Designing a minibinder for a PqqD family protein

The target is a PqqD family protein, or possibly one domain of it, from a Gammaproteobacteria bacterium.

Target sequence: MYPKQRDGITIQAVGDEMVVLDQDNDQIHQLNATASLILSHCDGEQSELMIADELVRQFDIDQGAAISDVQNAIVQLRELALVH

The binder is a helical protein of 93 residues that starts as: MKLSLEEIKPEIMLFLAKLLRNLKNMTEEEMKEKFREFRKKIPPSPKEVEEFLEEIEKKFFEFIKTMKPTEVLQILFEYVDKFFEEAEKELKQ

Folding the sequences together gives this model.
């Protein structure tokens, strides 16, 4: 299943970062620019590879590094219950 | 010196978020000190922004008595958005 934002969160862009309000769990998260970009593409219709390609374009980094960053970010976002 | 809305608004929003994330680990006195430290760190700003920050601090301490951190942050973000939207209009005139 492609990663998808959970319905019970509110996302507020703050510069190139994000503050994520999880009202269901009463938690506030702050995401850096990389994690913010990744979360913004978690729409249930994009694979981790497709999201990694976007990191390559936006941050001009190696594709292998981008794939690793996306995989790690998705694990953490799922652990925080921000993504399915 | 001109105040850049791009520099001050996100700084206020991130400060409020960080403070509310750590609410349970701080006394009221520690939180007041964080507001004082924050004011020293932002660039010189118009009187209106300074007065707005005083109002935000007052609302922060009022709301945390009865509301959840996520609710407080959401309401304060609405006030910040409205203030800077109106300030932006006035600067363009």
């Amino acid at each position: 299943m492609y990663p998808k934002q959970r319905d019970g969160i509110t996302i507020q862009a703050v510069g190139d970062e994000m503050v994520v309000l999880d009202q269901d769990n009463d938690q506030i998260h702050q995401l850096n620019a990389t994690a913010s970009l990744i979360l913004s593409h978690c729409d249930g219709e994009q694979s981790e590879l497709m999201i990694a390609d976007e990191l390559v374009r936006q941050f001009d980094i190696d594709q292998g590094a981008a794939i690793s960053d996306v995989q790690n970010a998705i694990v953490q976002l799922r652990e925080l219950a921000l993504v399915h | 010196m001109k105040l850049s809305l791009e520099e001050i608004k996100p700084e206020i929003m991130l400060f409020l978020a960080k403070l509310l994330r750590n609410l349970k680990n701080m006394t009221e006195e520690e939180m007041k000190e964080k507001f004082r430290e924050f004011r020293k760190k932002i660039p010189p700003s118009p009187k209106e922004v300074e007065e707005f920050l005083e109002e935000i601090e007052k609302k922060f301490f009022e709301f945390i008595k009865t509301m959840k951190p996520t609710e407080v942050l959401q309401i304060l973000f609405e006030y910040v958005d409205k203030f800077f939207e109106e300030a932006e209009k006035e600067l363009k005139q």

The site lies mostly on strands, where the target's nonpolar V14, V19, L21 and I28 sit among polar residues such as Q12, D26 and Q30. The binder meets it mainly with helices 1 and 4. Every structure here, and every gain, loss or tie, is computed rather than measured. Each trial alters the incumbent, the best binder so far.

1. Is the variant with K to F at position 41 and I to L at position 42 predicted to bind more tightly than the starting design? No, about as tightly. These positions, in helix 2 and the following loop, make no steady target contact before or after, which probably explains the tie. Neither substitution is kept.

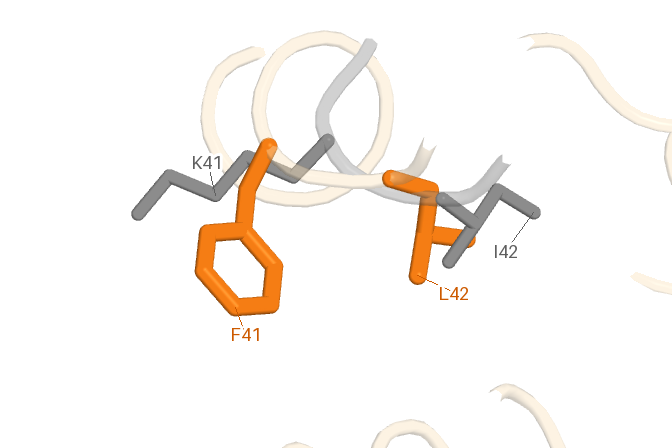
K to F at position 41 and I to L at position 42, with old side chains gray and new ones orange; target residues, blue elsewhere, are too distant to appear. In every panel, a dashed line is a polar contact in that particular model; the text counts only contacts that most of the models share.

2. Would L to F at position 73 and D to N at position 81 be worth keeping? Not especially; predicted binding barely changes. On helix 4, F73 keeps the target's L21 and trades I28 for Q12 and V19, while N81 makes no steady contact. The binder's L20 picks up I28, but its T70 loses a backbone hydrogen bond to target D26. Gains and losses seem to balance, and the incumbent stays.

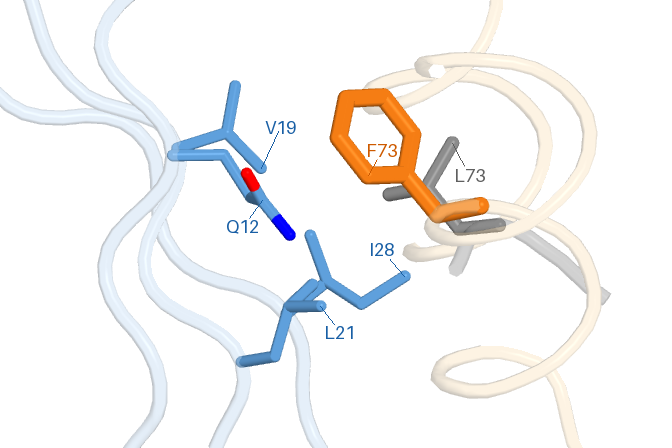
L to F at position 73, with target Q12, V19, L21 and I28.

3. Do F to N at position 77 and D to Y at position 81 improve affinity? No, predicted affinity drops sharply. On helix 4, F77 rests against the target's Q12 and V19, whereas N77 only hydrogen bonds to Q12. Y81 merely grazes target A13, and the binder's T70 loses its backbone bond to D26. A small amide is probably poor cover for a nonpolar valine.

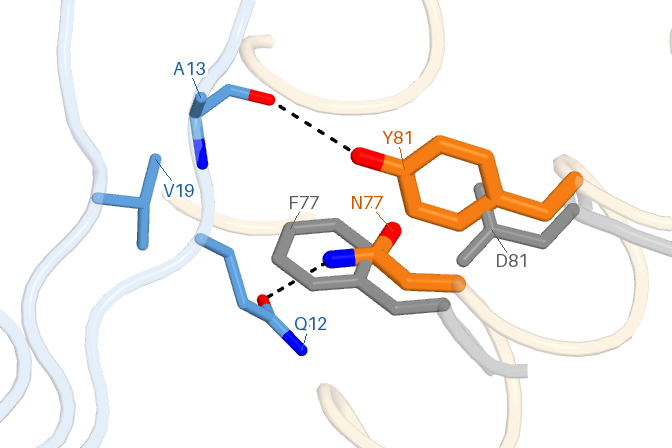
F to N at position 77 and D to Y at position 81, with target Q12, A13 and V19.

4. Is binding increased, decreased or unchanged by P to S at position 10, R to W at position 21 and Q to M at position 74? Decreased, by prediction. On helix 1, W21 still touches the target's I28 but lacks arginine's hydrogen bond to its backbone. S10 remains peripheral, and M74 settles against target L21 and Q23. The lost bond may outweigh the added packing, though no substitution is isolated.

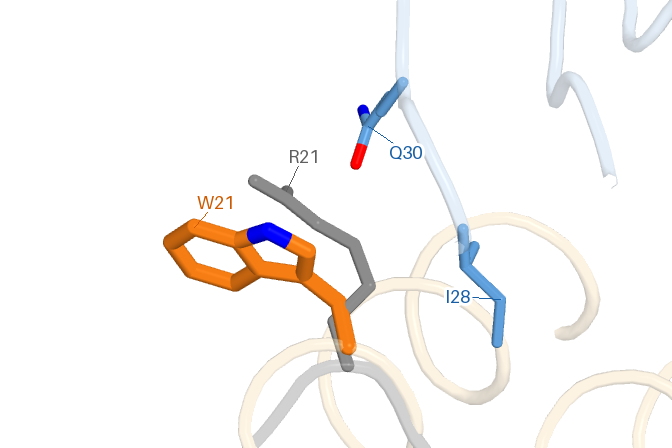
R to W at position 21, with target I28 and Q30.

5. Could L to Y at position 14, T to R at position 70 and L to F at position 73 give a tighter hold? No, the predicted hold is far looser. The variant cannot be placed reliably, so its contacts are unknown. Since F73 is tolerated in trial 2, suspicion falls on the larger replacements for L14, which lies against target V14 and Q30, and T70, which hydrogen bonds to target D26.

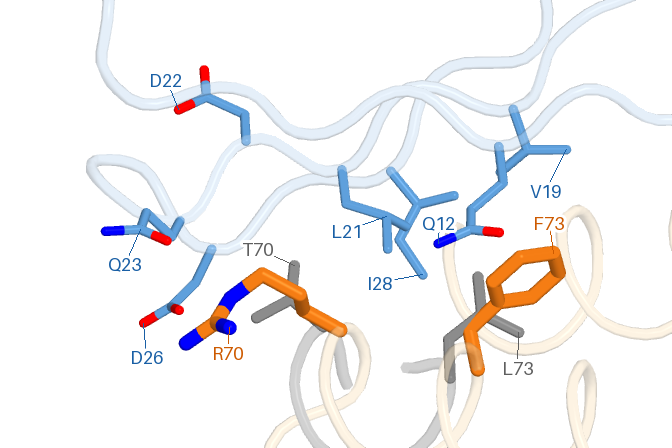
T to R at position 70 and L to F at position 73, with target residues including L21, D26 and I28.

6. Can L to T at position 14 and R to N at position 21 be made without losing binding? No, binding is expected to drop. T14 scarcely reaches the target's V14 and Q30, and N21 touches I28 without bonding to its backbone. These shorter helix 1 side chains appear to give up more than new packing by the binder's A17 and Q74 restores.

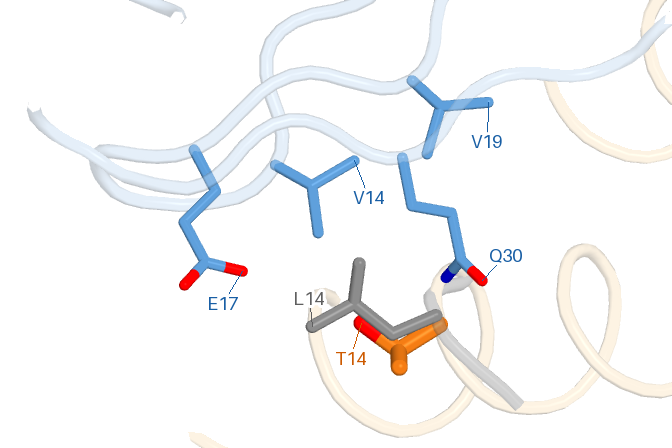
L to T at position 14, with target V14, E17, V19 and Q30.

7. Does the variant with F to N at position 77 and D to R at position 81 bind more tightly than the incumbent? No, less tightly in the prediction. N77 again exchanges packing on target Q12 and V19 for a hydrogen bond to Q12, and R81 finds no steady partner. The missing ring is the likely cost. Only position 81 differs from trial 3, and its contacts do not readily explain the milder loss here.

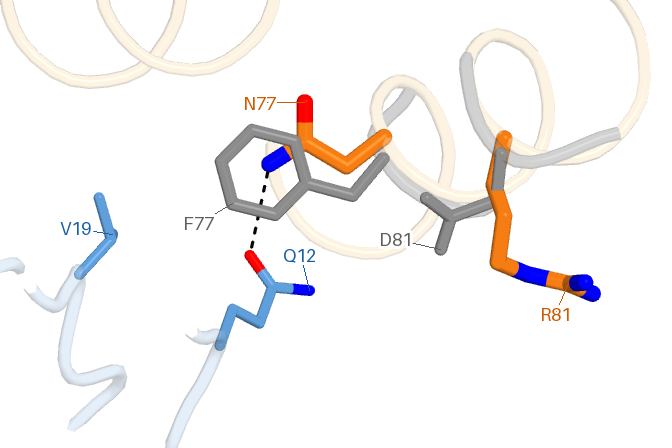
F to N at position 77 and D to R at position 81, with target Q12 and V19.

8. Would it pay to adopt L to F at position 14, L to K at position 20 and P to I at position 69? No, predicted binding declines steeply, and no dependable bound arrangement emerges. In the incumbent, L20 and P69 both skim the target's I28. A charge near that nonpolar residue could be costly, as could extra bulk at 14 or 69, but the effects cannot be separated.

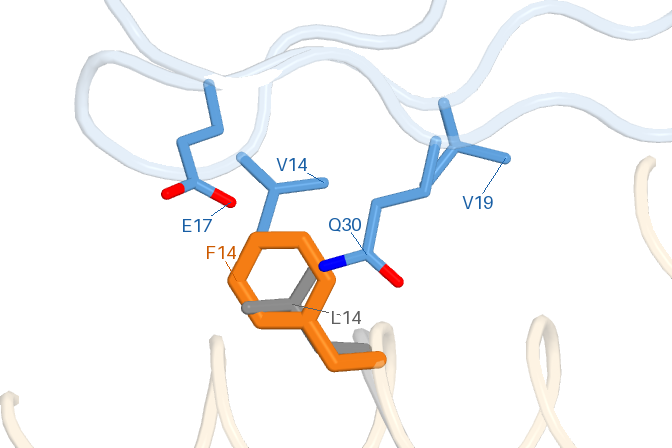
L to F at position 14, with target V14, E17, V19 and Q30.

9. Is affinity improved by L to Y at position 14, T to A at position 70 and Q to M at position 74? No, computed affinity drops. Y14 retains leucine's packing and adds hydrogen bonds to target E17 and the V14 backbone. A70 and M74 both touch target Q23, but threonine's bonds to D26 are gone. Losing a hydroxyl well suited to that carboxylate may outweigh the gains.

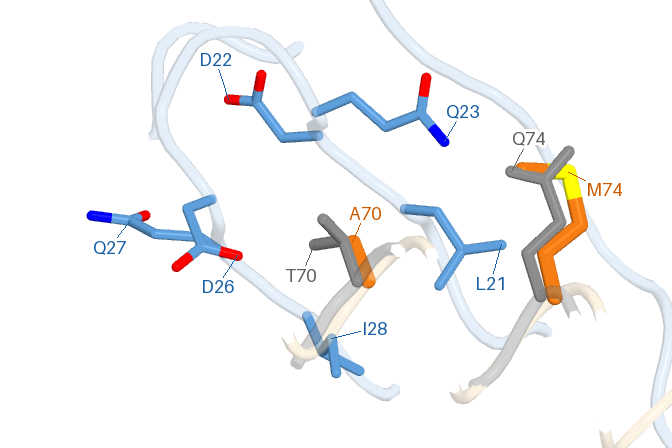
T to A at position 70 and Q to M at position 74, with target residues including L21, Q23 and D26.

10. Do P to N at position 10 and K to R at position 18 leave binding increased, decreased or unchanged? Increased, as computed. N10 sits against the target's V14, which proline only brushes. R18 hydrogen bonds to target Q30, where lysine has no steady contact, perhaps because arginine's broad tip offers more donors. Either helix 1 substitution could be responsible, and both pass into the new incumbent.

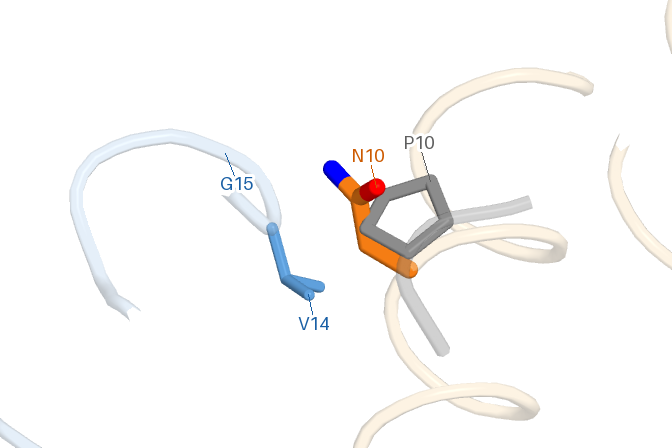
P to N at position 10, with target V14 and G15.

11. Could M to V at position 13, Q to L at position 74 and F to I at position 77 tighten the hold? No, the modelled hold stays similar. V13 draws back from target V14, and I77 keeps Q12 but loses V19, while L74 gains packing on L21 and Q23. New nonpolar contact may offset what the smaller side chains give up. The incumbent stays.

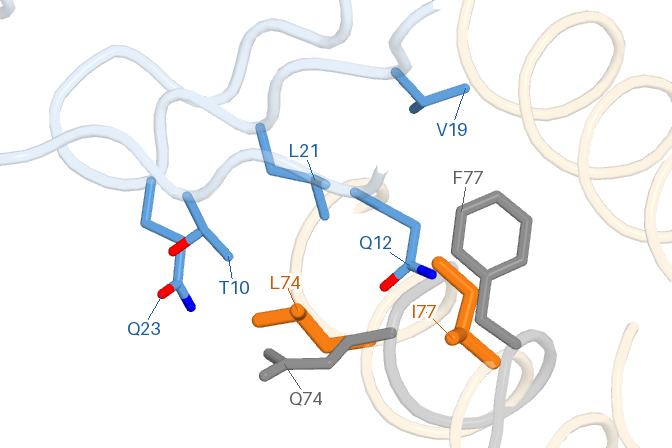
Q to L at position 74 and F to I at position 77, with target residues including Q12, V19, L21 and Q23.

12. Can N to K at position 10, A to F at position 17 and F to W at position 77 be introduced without sacrificing binding? No, binding is predicted to fall greatly, and the binder's placement becomes uncertain. In the incumbent, N10 meets target V14, while A17 and F77 both lie against V19. Enlarging both neighbours of V19 plausibly overcrowds it, although K10 may contribute.

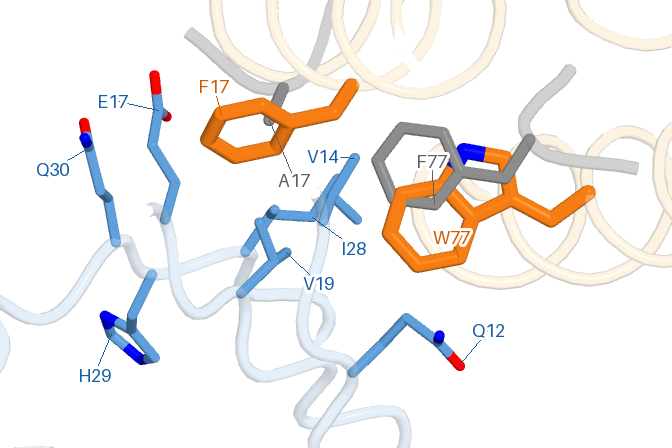
A to F at position 17 and F to W at position 77, with target residues including Q12, V19 and Q30.

13. Does the variant with L to I at position 14 and Q to S at position 74 bind more tightly than the incumbent? No, it is predicted to bind about as tightly. Isoleucine, similar to leucine in size and character, preserves contact with target V14 and Q30. S74, like the glutamine it replaces, hardly reaches target L21. Neither is carried forward.

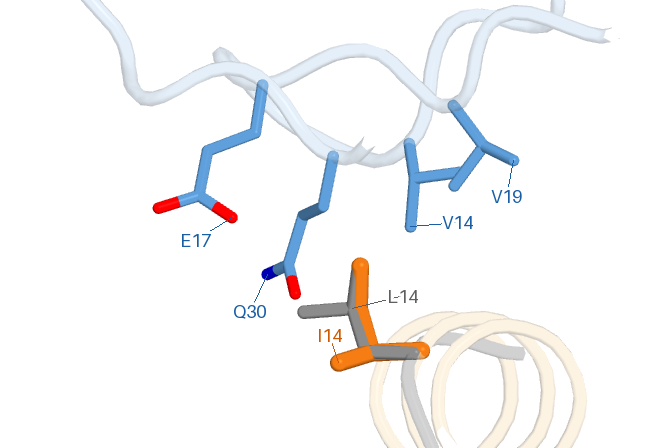
L to I at position 14, with target V14, E17, V19 and Q30.

14. Would K to N at position 68, L to K at position 73 and Q to M at position 74 be worth adopting? No, computed binding declines severely, leaving no trustworthy complex. The incumbent's K68 leans on target D26, and its L73 covers L21 and I28. Burying a charge against those nonpolar side chains is a plausible cause, though the other substitutions may share the blame.

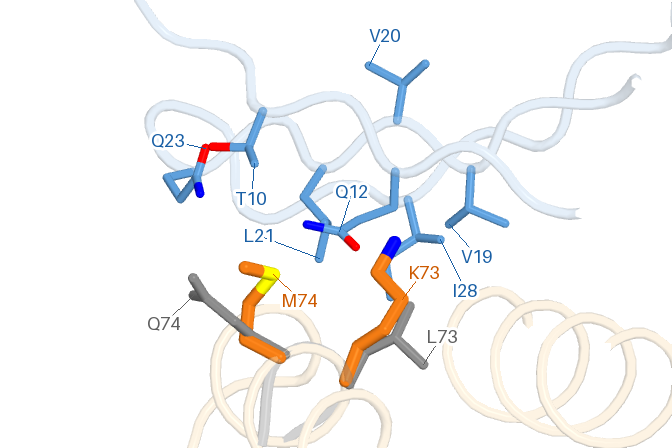
L to K at position 73 and Q to M at position 74, overlaid on the earlier design's pose, with target residues including L21, Q23 and I28.

15. Do L to A at position 23, E to D at position 54 and P to A at position 69 improve affinity? Yes, predicted affinity improves. At the start of helix 4, P69 simply rests on the target's D26, whereas A69 hydrogen bonds to it through the backbone. Alanine has the backbone NH that proline lacks. This is the likeliest explanation, since binder positions 23 and 54 make no steady target contact, but it is not isolated. All three substitutions enter the new incumbent.

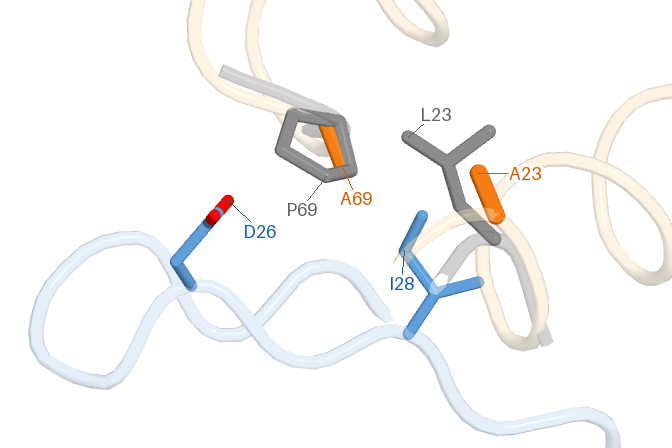
P to A at position 69 and L to A at position 23, with target D26 and I28.

16. Does binding rise, fall or stay level with K to R at position 68 and D to S at position 81? It stays about level in the prediction. In the loop before helix 4, R68 keeps lysine's contact with target D26, adding a salt bridge to it and a hydrogen bond to the Q23 backbone. S81 loses a faint contact with target Q12. The contacts do not explain why the added bonds bring no gain, and the incumbent stays.

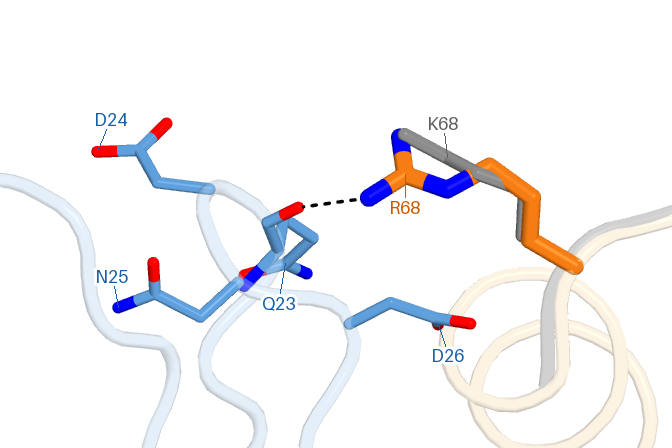
K to R at position 68, with target Q23, D24, N25 and D26.

The best design overall comes from trial 15. It differs from the start by N10, R18, A23, D54 and A69, is predicted to bind better, and has a confidently modelled interface.

Final sequence: MKLSLEEIKNEIMLFLARLLRNAKNMTEEEMKEKFREFRKKIPPSPKEVEEFLDEIEKKFFEFIKTMKATEVLQILFEYVDKFFEEAEKELKQ

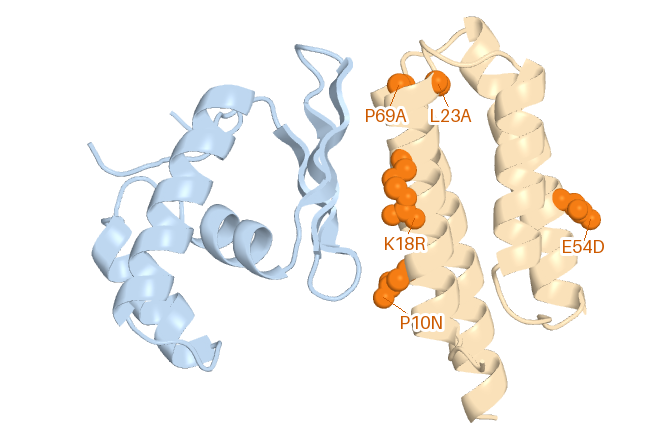
The final complex, with the target pale blue, the binder pale orange and side chains that differ from the start as orange spheres.

The predictions favor nonpolar cover for the target's strands: binder M13 and L14 on V14, a small A17 and a larger F77 on V19, and L73 on L21 and I28. Isoleucine at 14 or 77 and phenylalanine at 73 can be tolerated, depending on the accompanying substitutions.

Around that patch, they favor hydrogen bond donors facing target D26, namely a free backbone NH at binder position 69 and threonine at 70, with lysine or arginine at 68. On helix 1 they favor N10 together with R18, and retaining R21, although neither arginine's hydrogen bond appears in the final model.

The predictions argue against aromatic residues at binder positions 14 and 17, lysine at 20 or 73, asparagine at 77, and alanine or arginine at 70. Each warning comes from combined substitutions, but together they suggest preserving the nonpolar fit and the bonds to D26 before adding new polar contacts.